# Fitting a Nanobody to an Acidic Helix on a DUF7684 Protein

The surface covered by this binder was an acidic helix beside a loop and a strand. The helix offered Glu42, Glu43, Asp46 and Glu47, then the greasy Ile50; Gly51 to Gly53 and Pro56 formed the loop, and Tyr58 to Ser63 the strand, with His64, Glu67 and Met79 at the edge. It belongs to a DUF7684 domain-containing protein from Pseudomonadota. The binder was a nanobody, a single antibody domain gripping mainly through three loops, CDR1 to CDR3.

Every structure and binding effect described here was computed; none was measured in a laboratory.

Target sequence: MKKIVLLSNKKYSAESEDFLLSLINQGCELICFVGLDCESWEEAMDELAIGDGSNPKYITTTSHPAESLDEVINMAKHMKTGGSNNINVIEV

Starting nanobody: QVQLQESGGGLVQAGGSLRLSCAASGTIDNIRYMGWYRQAPGKERELVAGIYRDGRIIYADSVKGRFTISRDNAKNTVYLQMNSLKPEDTAVYYCAVFARGGGYRTSLSPYWGQGTQVTVSS

A model of the two together, with the target as the first chain:
Amino acid sequence: MKKIVLLSNKKYSAESEDFLLSLINQGCELICFVGLDCESWEEAMDELAIGDGSNPKYITTTSHPAESLDEVINMAKHMKTGGSNNINVIEV
Amino acid sequence: QVQLQESGGGLVQAGGSLRLSCAASGTIDNIRYMGWYRQAPGKERELVAGIYRDGRIIYADSVKGRFTISRDNAKNTVYLQMNSLKPEDTAVYYCAVFARGGGYRTSLSPYWGQGTQVTVSS
């Protein structure tokens, strides 16, 4: 899954860390966070992508506290990635 | 664009102390992580210590208990206090900053300092 729009219905917490790591390991290139606490979800994703900074993963992250899911999906369609243009919408 | 200014390196005897500083300037609104790395001749660059935006700290096992990372968020400056220095700590020390540019459509970017030499004599 290279392009992801993640709709959050809960605050970010450490229990979601393995889930975000799985997205990184699956080759995520773009992830757009929308919904509850989306800025915290974005920050957590950035930190996981950095790791200890020795071998960072280059992932574009965005957060959208004032936009609807449909607005964010439309924006993601127009953002370039290195691979497939398929958008994967995930709700948590 | 981000500029890093490193300082505090030098020559010190084993058992001594040094304090490194790294000040970040430029358009750096969203620093996510600041860290120190080192590279000895013929070796790969390795983590020494890092600090995330939320204050979480990581250390390499080889420096735990001897080195302390800290930061001043108002100055976008990270520090490395190095105590009980050993000859094996001899290396060029690099500051790194992981930050986003302005706007919400930017990628996280690494910025590296030029490095400062730390030499620990026996």

Residues are numbered sequentially along each chain. In the starting model, the binder's Arg32 and Arg100 paired with acids on the helix, while its Phe98 covered Ile50, Gly53 and Pro56. Each mutant was compared with the baseline, the best design so far, and replaced it only if its predicted binding was stronger.

## Alanine in place of Tyr33, histidine in place of Tyr52

Tyr33, in CDR1, lay against the target's Ile50 and hydrogen-bonded to the backbone of Asp52. Tyr52, in CDR2, rested on Glu47 and hydrogen-bonded to the backbone of Gly51. With both substitutions, predicted binding was far weaker, and the baseline stayed. The model gave no dependable placement for this mutant, so new contacts could not be read. Losing two aromatic side chains that also hydrogen-bonded may have cost too much, but the pair was not separated.

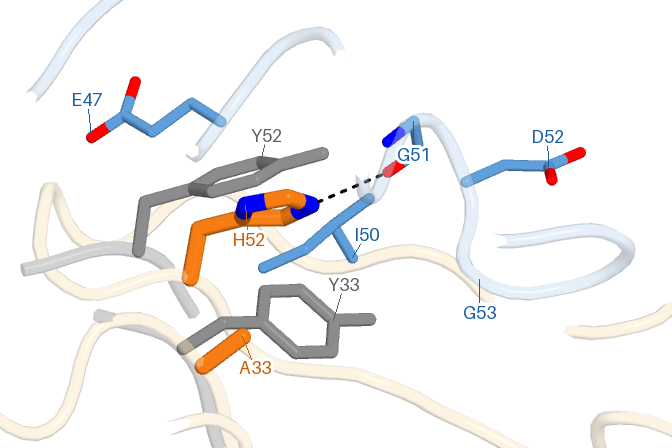
Close-up of alanine at 33 and histidine at 52 near target Glu47, Ile50 and Asp52, with old side chains gray, new ones orange and target residues blue. Dashes in these pictures mark polar contacts in a single prediction; the text counts only contacts that most of the models share.

## Glutamate in place of Arg100, phenylalanine in place of Tyr104

Both residues sat in CDR3. Arg100 formed a salt bridge with the target's Asp46 and hydrogen bonds at Thr61; Tyr104 touched His64 and Met75. This mutant's predicted binding was weaker, so the baseline was unchanged. Glu100 now sat near Asp46, acid facing acid, and Phe104 touched Thr62 instead. Arg32 also lost its salt bridge with Glu42. Charge repulsion at position 100 is a likely contributor, though Phe104 came along with it.

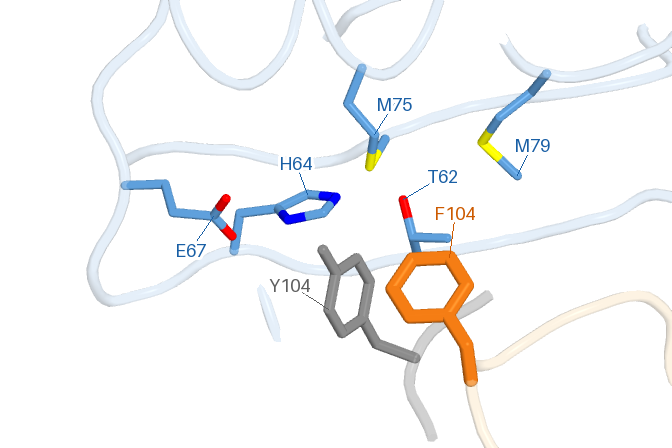
Close-up of phenylalanine at 104 near target Thr62, His64 and Met75.

## Arginine in place of Tyr52 and Tyr104, threonine in place of Ser107

Tyr52 still rested on the target's Glu47 and bonded to the Gly51 backbone, and Tyr104 touched His64 and Met75. Ser107, in CDR3, only grazed Thr60. Together the three substitutions made predicted binding weaker, and they were dropped. Yet both arginines found partners: Arg52 paired with Glu47, and Arg104 with Glu67. Thr107 changed little. Meanwhile Arg32 lost its pairing with Glu42, and Tyr33 its hydrogen bond to the Asp52 backbone. Perhaps the new charge pairs did not repay those losses.

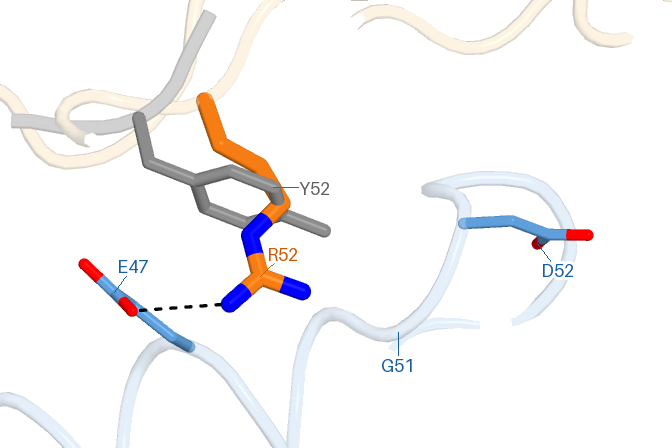
Close-up of arginine at 52 near target Glu47, Gly51 and Asp52.

## Serine in place of Asp54, glycine in place of Arg105

Asp54, in CDR2, sat close to the target's Glu47, two negative charges together. Arg105, in CDR3, lay against Met75 and Met79. Here predicted binding was stronger, and the mutant became the new baseline. Ser54 hydrogen-bonded to Glu47, while Gly105 kept only light contact with Thr60, Thr62 and Met79. Relief of the charge clash probably helped; the share owed to Gly105 is unknown.

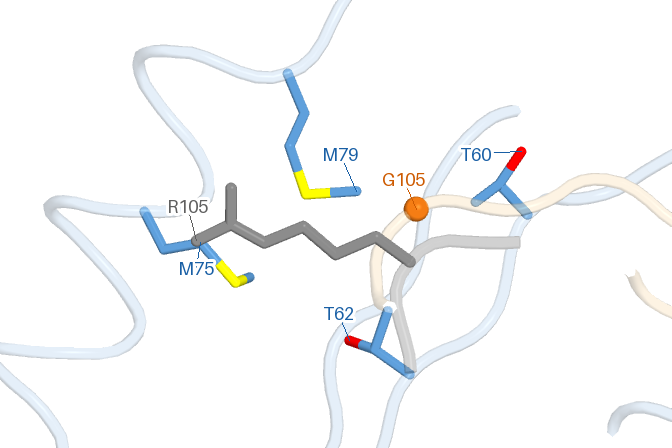
Close-up of glycine at 105 near target Thr60, Thr62, Met75 and Met79.

## Valine in place of Tyr33, leucine in place of Ser54

Tyr33 held the target's Ile50 and the backbone of Asp52, and the newly adopted Ser54 bonded to Glu47. Predicted binding was far weaker for this mutant, and the baseline held. Again the model offered no reliable placement from which to read contacts. Both substitutions removed a side chain able to hydrogen-bond, which may have mattered, but their effects cannot be told apart.

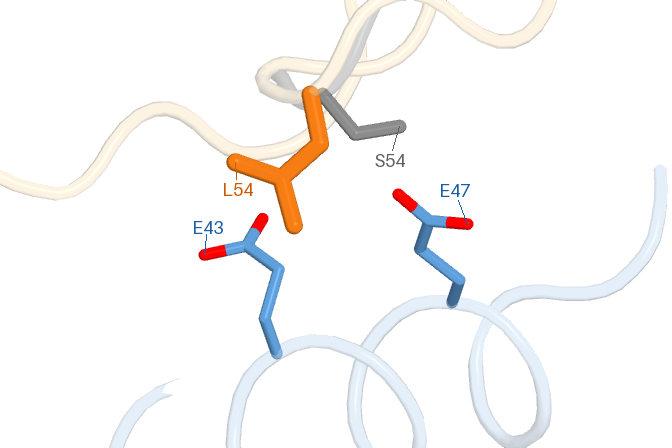
Close-up of leucine at 54, laid onto the earlier design's pose, near target Glu43 and Glu47.

## Tryptophan in place of Arg56, phenylalanine in place of Tyr104, methionine in place of Thr106

Arg56, in CDR2, formed a salt bridge with the target's Glu47. Tyr104 touched Thr62 and His64, and Thr106, in CDR3, brushed Thr60. The combination left predicted binding far weaker and was not kept. Trp56 had no steady contact with the target. Phe104 held Thr62 and His64 and added Met75, while Met106 still only brushed Thr60. The lost charge pair at position 56 is the plainest change, but no substitution was tested alone.

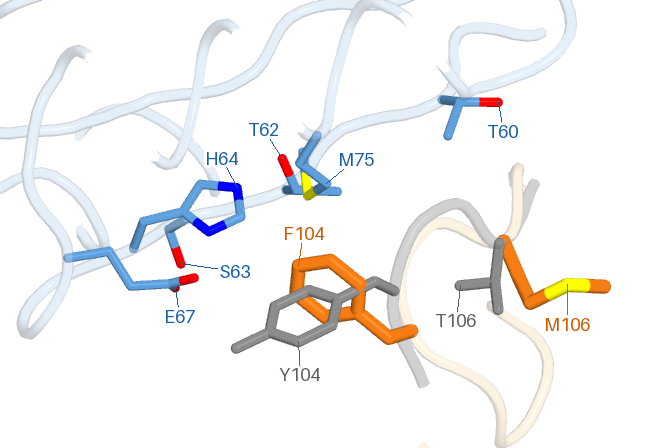
Close-up of phenylalanine at 104 and methionine at 106 near target Thr60, Thr62, His64 and Met75.

## Aspartate in place of Ser54, histidine in place of Ile58

Ser54 hydrogen-bonded to the target's Glu47, and Ile58, also in CDR2, lay against Asp52. The outcome was weaker predicted binding, with no change of baseline. Asp54 brought a negative charge back beside Glu47, whereas His58 kept the contact with Asp52. Tyr52 also lost its touch on Ile50. Repulsion between the two acids is a reasonable explanation, although His58 may have played a part.

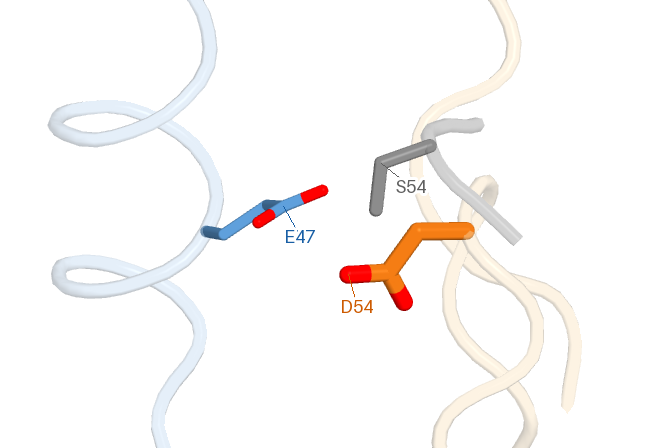
Close-up of aspartate at 54 near target Glu47.

## Tyrosine in place of Arg53, arginine in place of Ser54

Arg53, in CDR2, formed a salt bridge with the target's Glu43; its neighbor Ser54 bonded to Glu47. Swapping in this pair made predicted binding weaker, so it went no further. Tyr53 lay against Glu43, and Arg54 took over the salt bridge there while also contacting Glu47. In exchange, Arg56 lost its pairing with Glu47 and Tyr52 its contact with Ile50. Moving the positive charge along the loop may simply have brought no net gain.

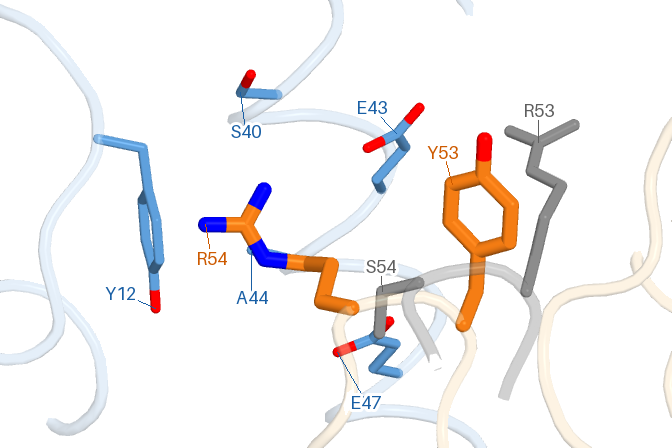
Close-up of tyrosine at 53 and arginine at 54 near target Glu43 and Glu47.

## Serine in place of Arg53, arginine in place of Tyr104

Arg53 paired with the target's Glu43, while Tyr104 touched Thr62 and His64. This time predicted binding was stronger, and both substitutions were carried forward. Ser53 hydrogen-bonded to Glu43 and Glu47; Arg104 kept Thr62 and formed a salt bridge with Glu67. Arg32 now paired with Glu42 and Glu43 too, although Arg56 lost its salt bridge. Opposite charges meeting at Glu67 may have helped, but the pair shares the credit.

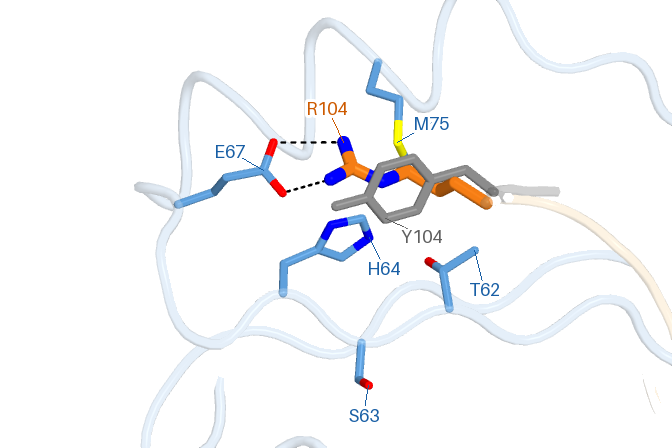
Close-up of arginine at 104 near target Thr62, His64 and Glu67.

## Alanine in place of Ser53

Ser53 hydrogen-bonded to the target's Glu43 and Glu47. With this single substitution, predicted binding was weaker, and serine was retained. Ala53 came only lightly near the two glutamates, and Arg32 lost its salt bridge with Glu43. Alanine's side chain cannot hydrogen-bond, which probably accounts for at least part of the drop.

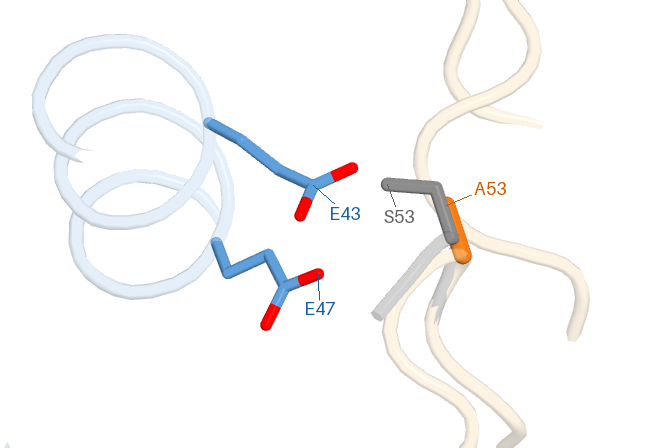
Close-up of alanine at 53 near target Glu43 and Glu47.

## Methionine in place of Arg32, histidine in place of Gly105

Arg32, in CDR1, paired with three acids on the target, Glu42, Glu43 and Asp46. Gly105 made only light contact with the strand and Met79. The double mutant had far weaker predicted binding, leaving the baseline in place. Met32 touched Asp46 alone, without charge, while His105 reached Met75 and Met79. Ser53 lost its hydrogen bonds, and Arg100 its pairing with Glu42. Removing positive charge from an acidic patch likely hurt; the effect of His105 is unresolved.

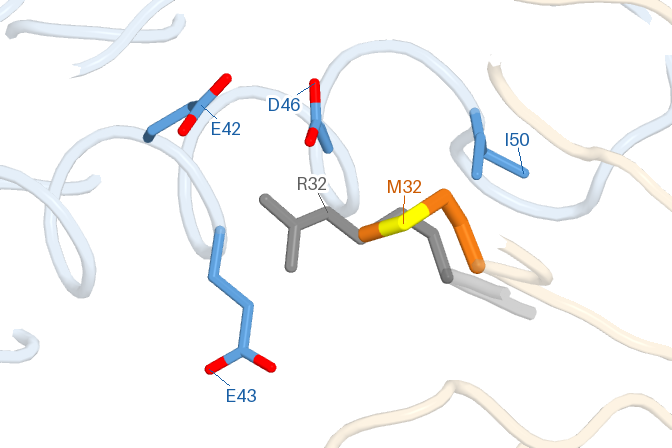
Close-up of methionine at 32 near target Glu42, Glu43, Asp46 and Ile50.

## Leucine in place of Ile58 and Pro110, valine in place of Gly101

Ile58 lay against the target's Asp52. In CDR3, Gly101 had no steady contact, and Pro110 rested on the target's Tyr58. Predicted binding was stronger with all three substitutions, which set a new baseline. Leu58 held the same contact, Val101 still met nothing, and Leu110 touched Tyr58 only lightly. Elsewhere, Tyr52 regained Ile50 and Arg104 bonded to His64, but Tyr33 lost its hydrogen bond. These contacts do not clearly explain the gain or assign it to one change.

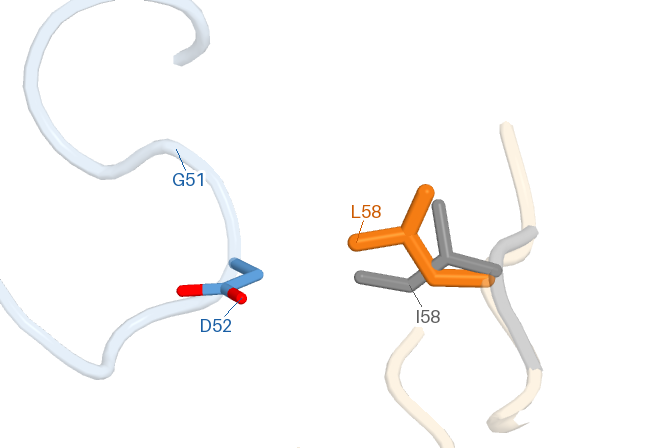
Close-up of leucine at 58 near target Gly51 and Asp52.

## Tyrosine in place of Arg32, glutamate in place of Tyr33, serine in place of Arg100

Arg32 paired with the target's Glu42, Glu43 and Asp46. Tyr33 lay on Ile50, and Arg100 paired with Glu42 and Asp46 and bonded to Thr61. Predicted binding was far weaker for the triple mutant, and the baseline survived. No trustworthy placement emerged, so its contacts are unknown. Two positive charges had gone and a negative one had arrived opposite an acidic surface, a likely handicap.

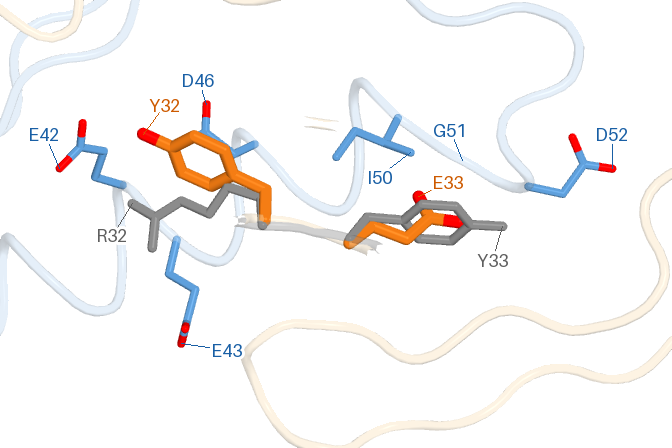
Close-up of tyrosine at 32 and glutamate at 33, laid onto the earlier design's pose, near target Glu42, Glu43, Asp46 and Ile50.

## Phenylalanine in place of Ser54, lysine in place of Arg56, histidine in place of Phe98

Ser54 bonded to the target's Glu47 through both side chain and backbone, and Arg56 only skimmed that residue. Phe98, in CDR3, covered Ile50, Gly53 and Pro56. Despite some new contacts, predicted binding was far weaker, and all three substitutions were discarded. Phe54 lay against Glu43 and Glu47, Lys56 gained a salt bridge with Glu47, and His98 kept its neighbors while bonding to the Gly53 backbone. Greasy Phe54 beside two acids may have been a poor exchange for Ser54's hydrogen bonds.

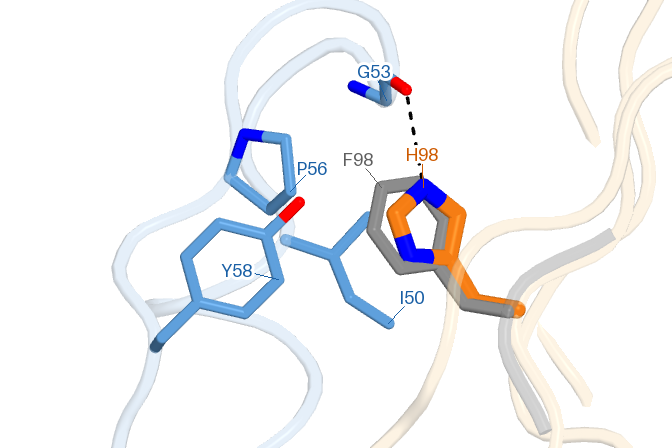
Close-up of histidine at 98 near target Ile50, Gly53, Pro56 and Tyr58.

## Histidine in place of Arg104

Arg104 formed a salt bridge with the target's Glu67, touched Thr62 and His64, and hydrogen-bonded to His64. On its own, this substitution made predicted binding weaker, so arginine stayed. His104 had only light contact with Thr62, Ser63 and His64. Loss of the charge pair with Glu67 is the likeliest reason.

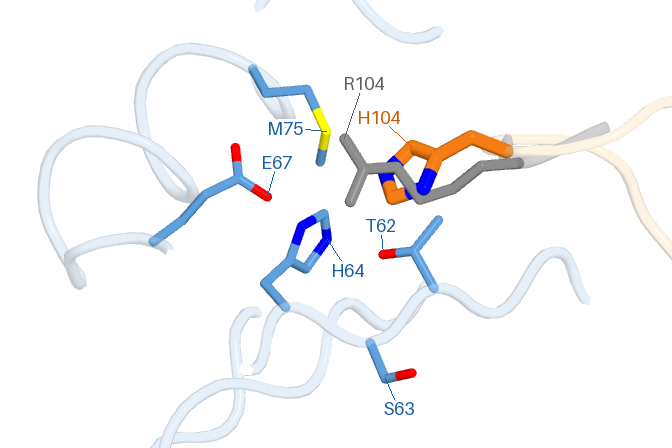
Close-up of histidine at 104 near target Thr62, His64 and Glu67.

## Alanine in place of Arg32

Arg32 still paired with the target's Glu42, Glu43 and Asp46. Tested alone, alanine gave weaker predicted binding, and the baseline kept its arginine. Ala32 merely grazed Ile50, and Ser53 lost its hydrogen bond to Glu47. A small, uncharged side chain could not replace the salt bridges, which probably explains the decline.

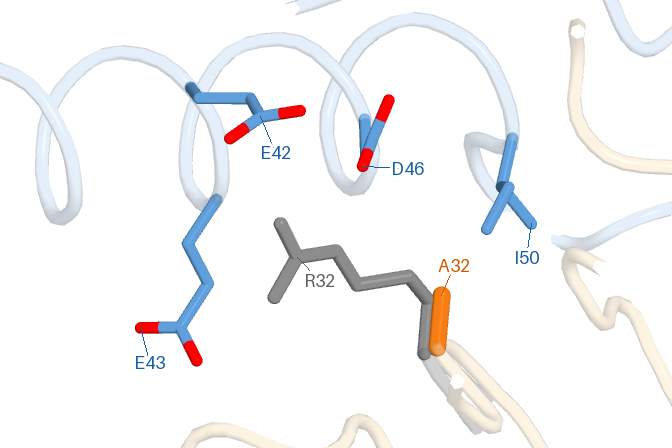
Close-up of alanine at 32 near target Glu42, Glu43, Asp46 and Ile50.

## Alanine in place of Ser107

Ser107 made slight contact with the target's Ile59 and Thr60. Predicted binding was essentially unchanged by this substitution, and the baseline remained. Ala107 grazed the same two residues. The serine's hydroxyl group apparently contributed little here.

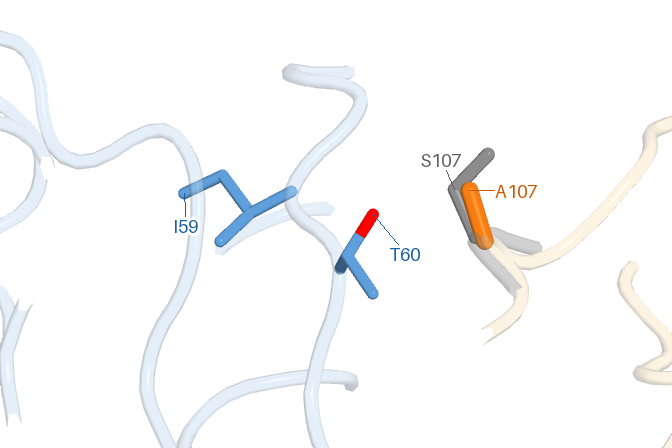
Close-up of alanine at 107 near target Ile59 and Thr60.

## Isoleucine in place of Asn30

Asn30, in CDR1, had no steady contact with the target. Even so, predicted binding was stronger with this lone substitution, and it joined the baseline. Ile30 did not touch the target either, and Arg100 lost its salt bridge with Asp46 and its hydrogen bond to Thr61. The contacts therefore do not explain the improvement.

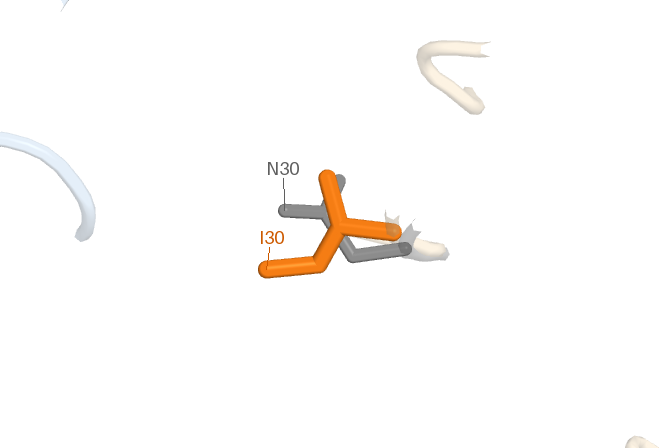
Close-up of isoleucine at 30, with no target residue near enough to be drawn.

## Arginine in place of Phe98, tyrosine in place of Gly105, valine in place of Ser107

Phe98 covered the target's Ile50, Gly53, Pro56 and Tyr58, while Gly105 and Ser107 made only light contacts along the strand. Predicted binding was far weaker for this mutant, and the baseline was kept. Arg98 held only Ile50 and Pro56. Tyr105 reached Thr62, Met75 and Met79, and Val107 lay on Thr60, but Arg104 lost Thr62 and His64. A charged side chain probably suited the greasy patch under position 98 less well than an aromatic one, though the other two changes may have contributed.

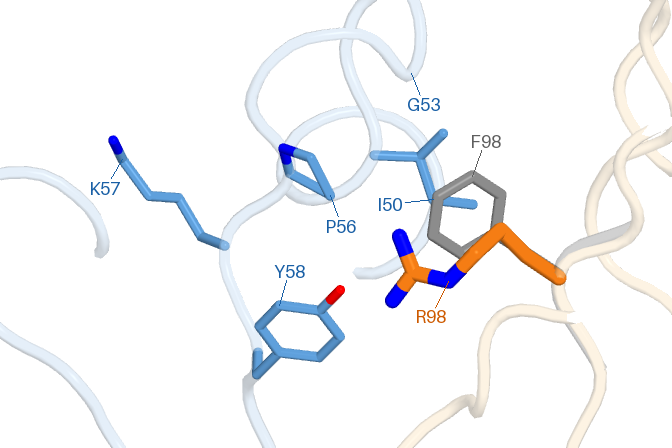
Close-up of arginine at 98 near target Ile50, Gly53, Pro56 and Tyr58.

## The final design

The best design overall was the baseline that took isoleucine at position 30. Its predicted binding was far stronger than that of the starting nanobody.

Final nanobody: QVQLQESGGGLVQAGGSLRLSCAASGTIDIIRYMGWYRQAPGKERELVAGIYSSGRILYADSVKGRFTISRDNAKNTVYLQMNSLKPEDTAVYYCAVFARVGGRGTSLSLYWGQGTQVTVSS

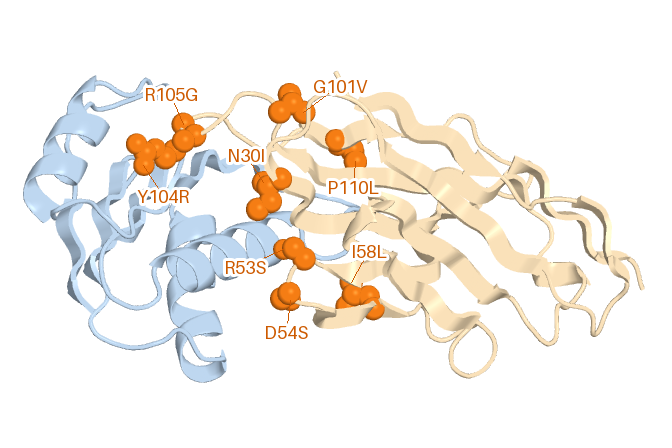
The whole final complex, with the target pale blue, the binder pale orange and the side chains that differ from the start shown as orange spheres.

## What this target wants from a binder

The predictions favored positive charge facing the acidic helix. Arg32 had the clearest support, since alanine alone weakened predicted binding and the other replacements also lost. Arg100 appeared useful, but it was only ever changed alongside other residues. At the far edge, Arg104 suited Glu67 and His64, and histidine alone did worse.

Positive charge was not the answer everywhere. In CDR2, small polar side chains suited the space beside Glu43 and Glu47. Ser53 was better than alanine in a direct test. Ser54 belonged to a winning pair, and leucine, aspartate, arginine and phenylalanine there all appeared in weaker mutants, always with company.

Aromatic residues seemed to suit the middle: Tyr33 and Phe98 over Ile50, and Tyr52 between Ile50 and Glu47. Every mutant that replaced one of them had weaker predicted binding, but none tested such a change alone. Glycine at 105 is a similarly tentative preference over bulkier residues.

The predictions advise against placing acids near the helix, stripping away Arg32, or trading the central aromatics for small or charged side chains. They also counsel modesty about contacts: Ser107 could become alanine at no apparent cost, and Ile30 helped without touching the target at all.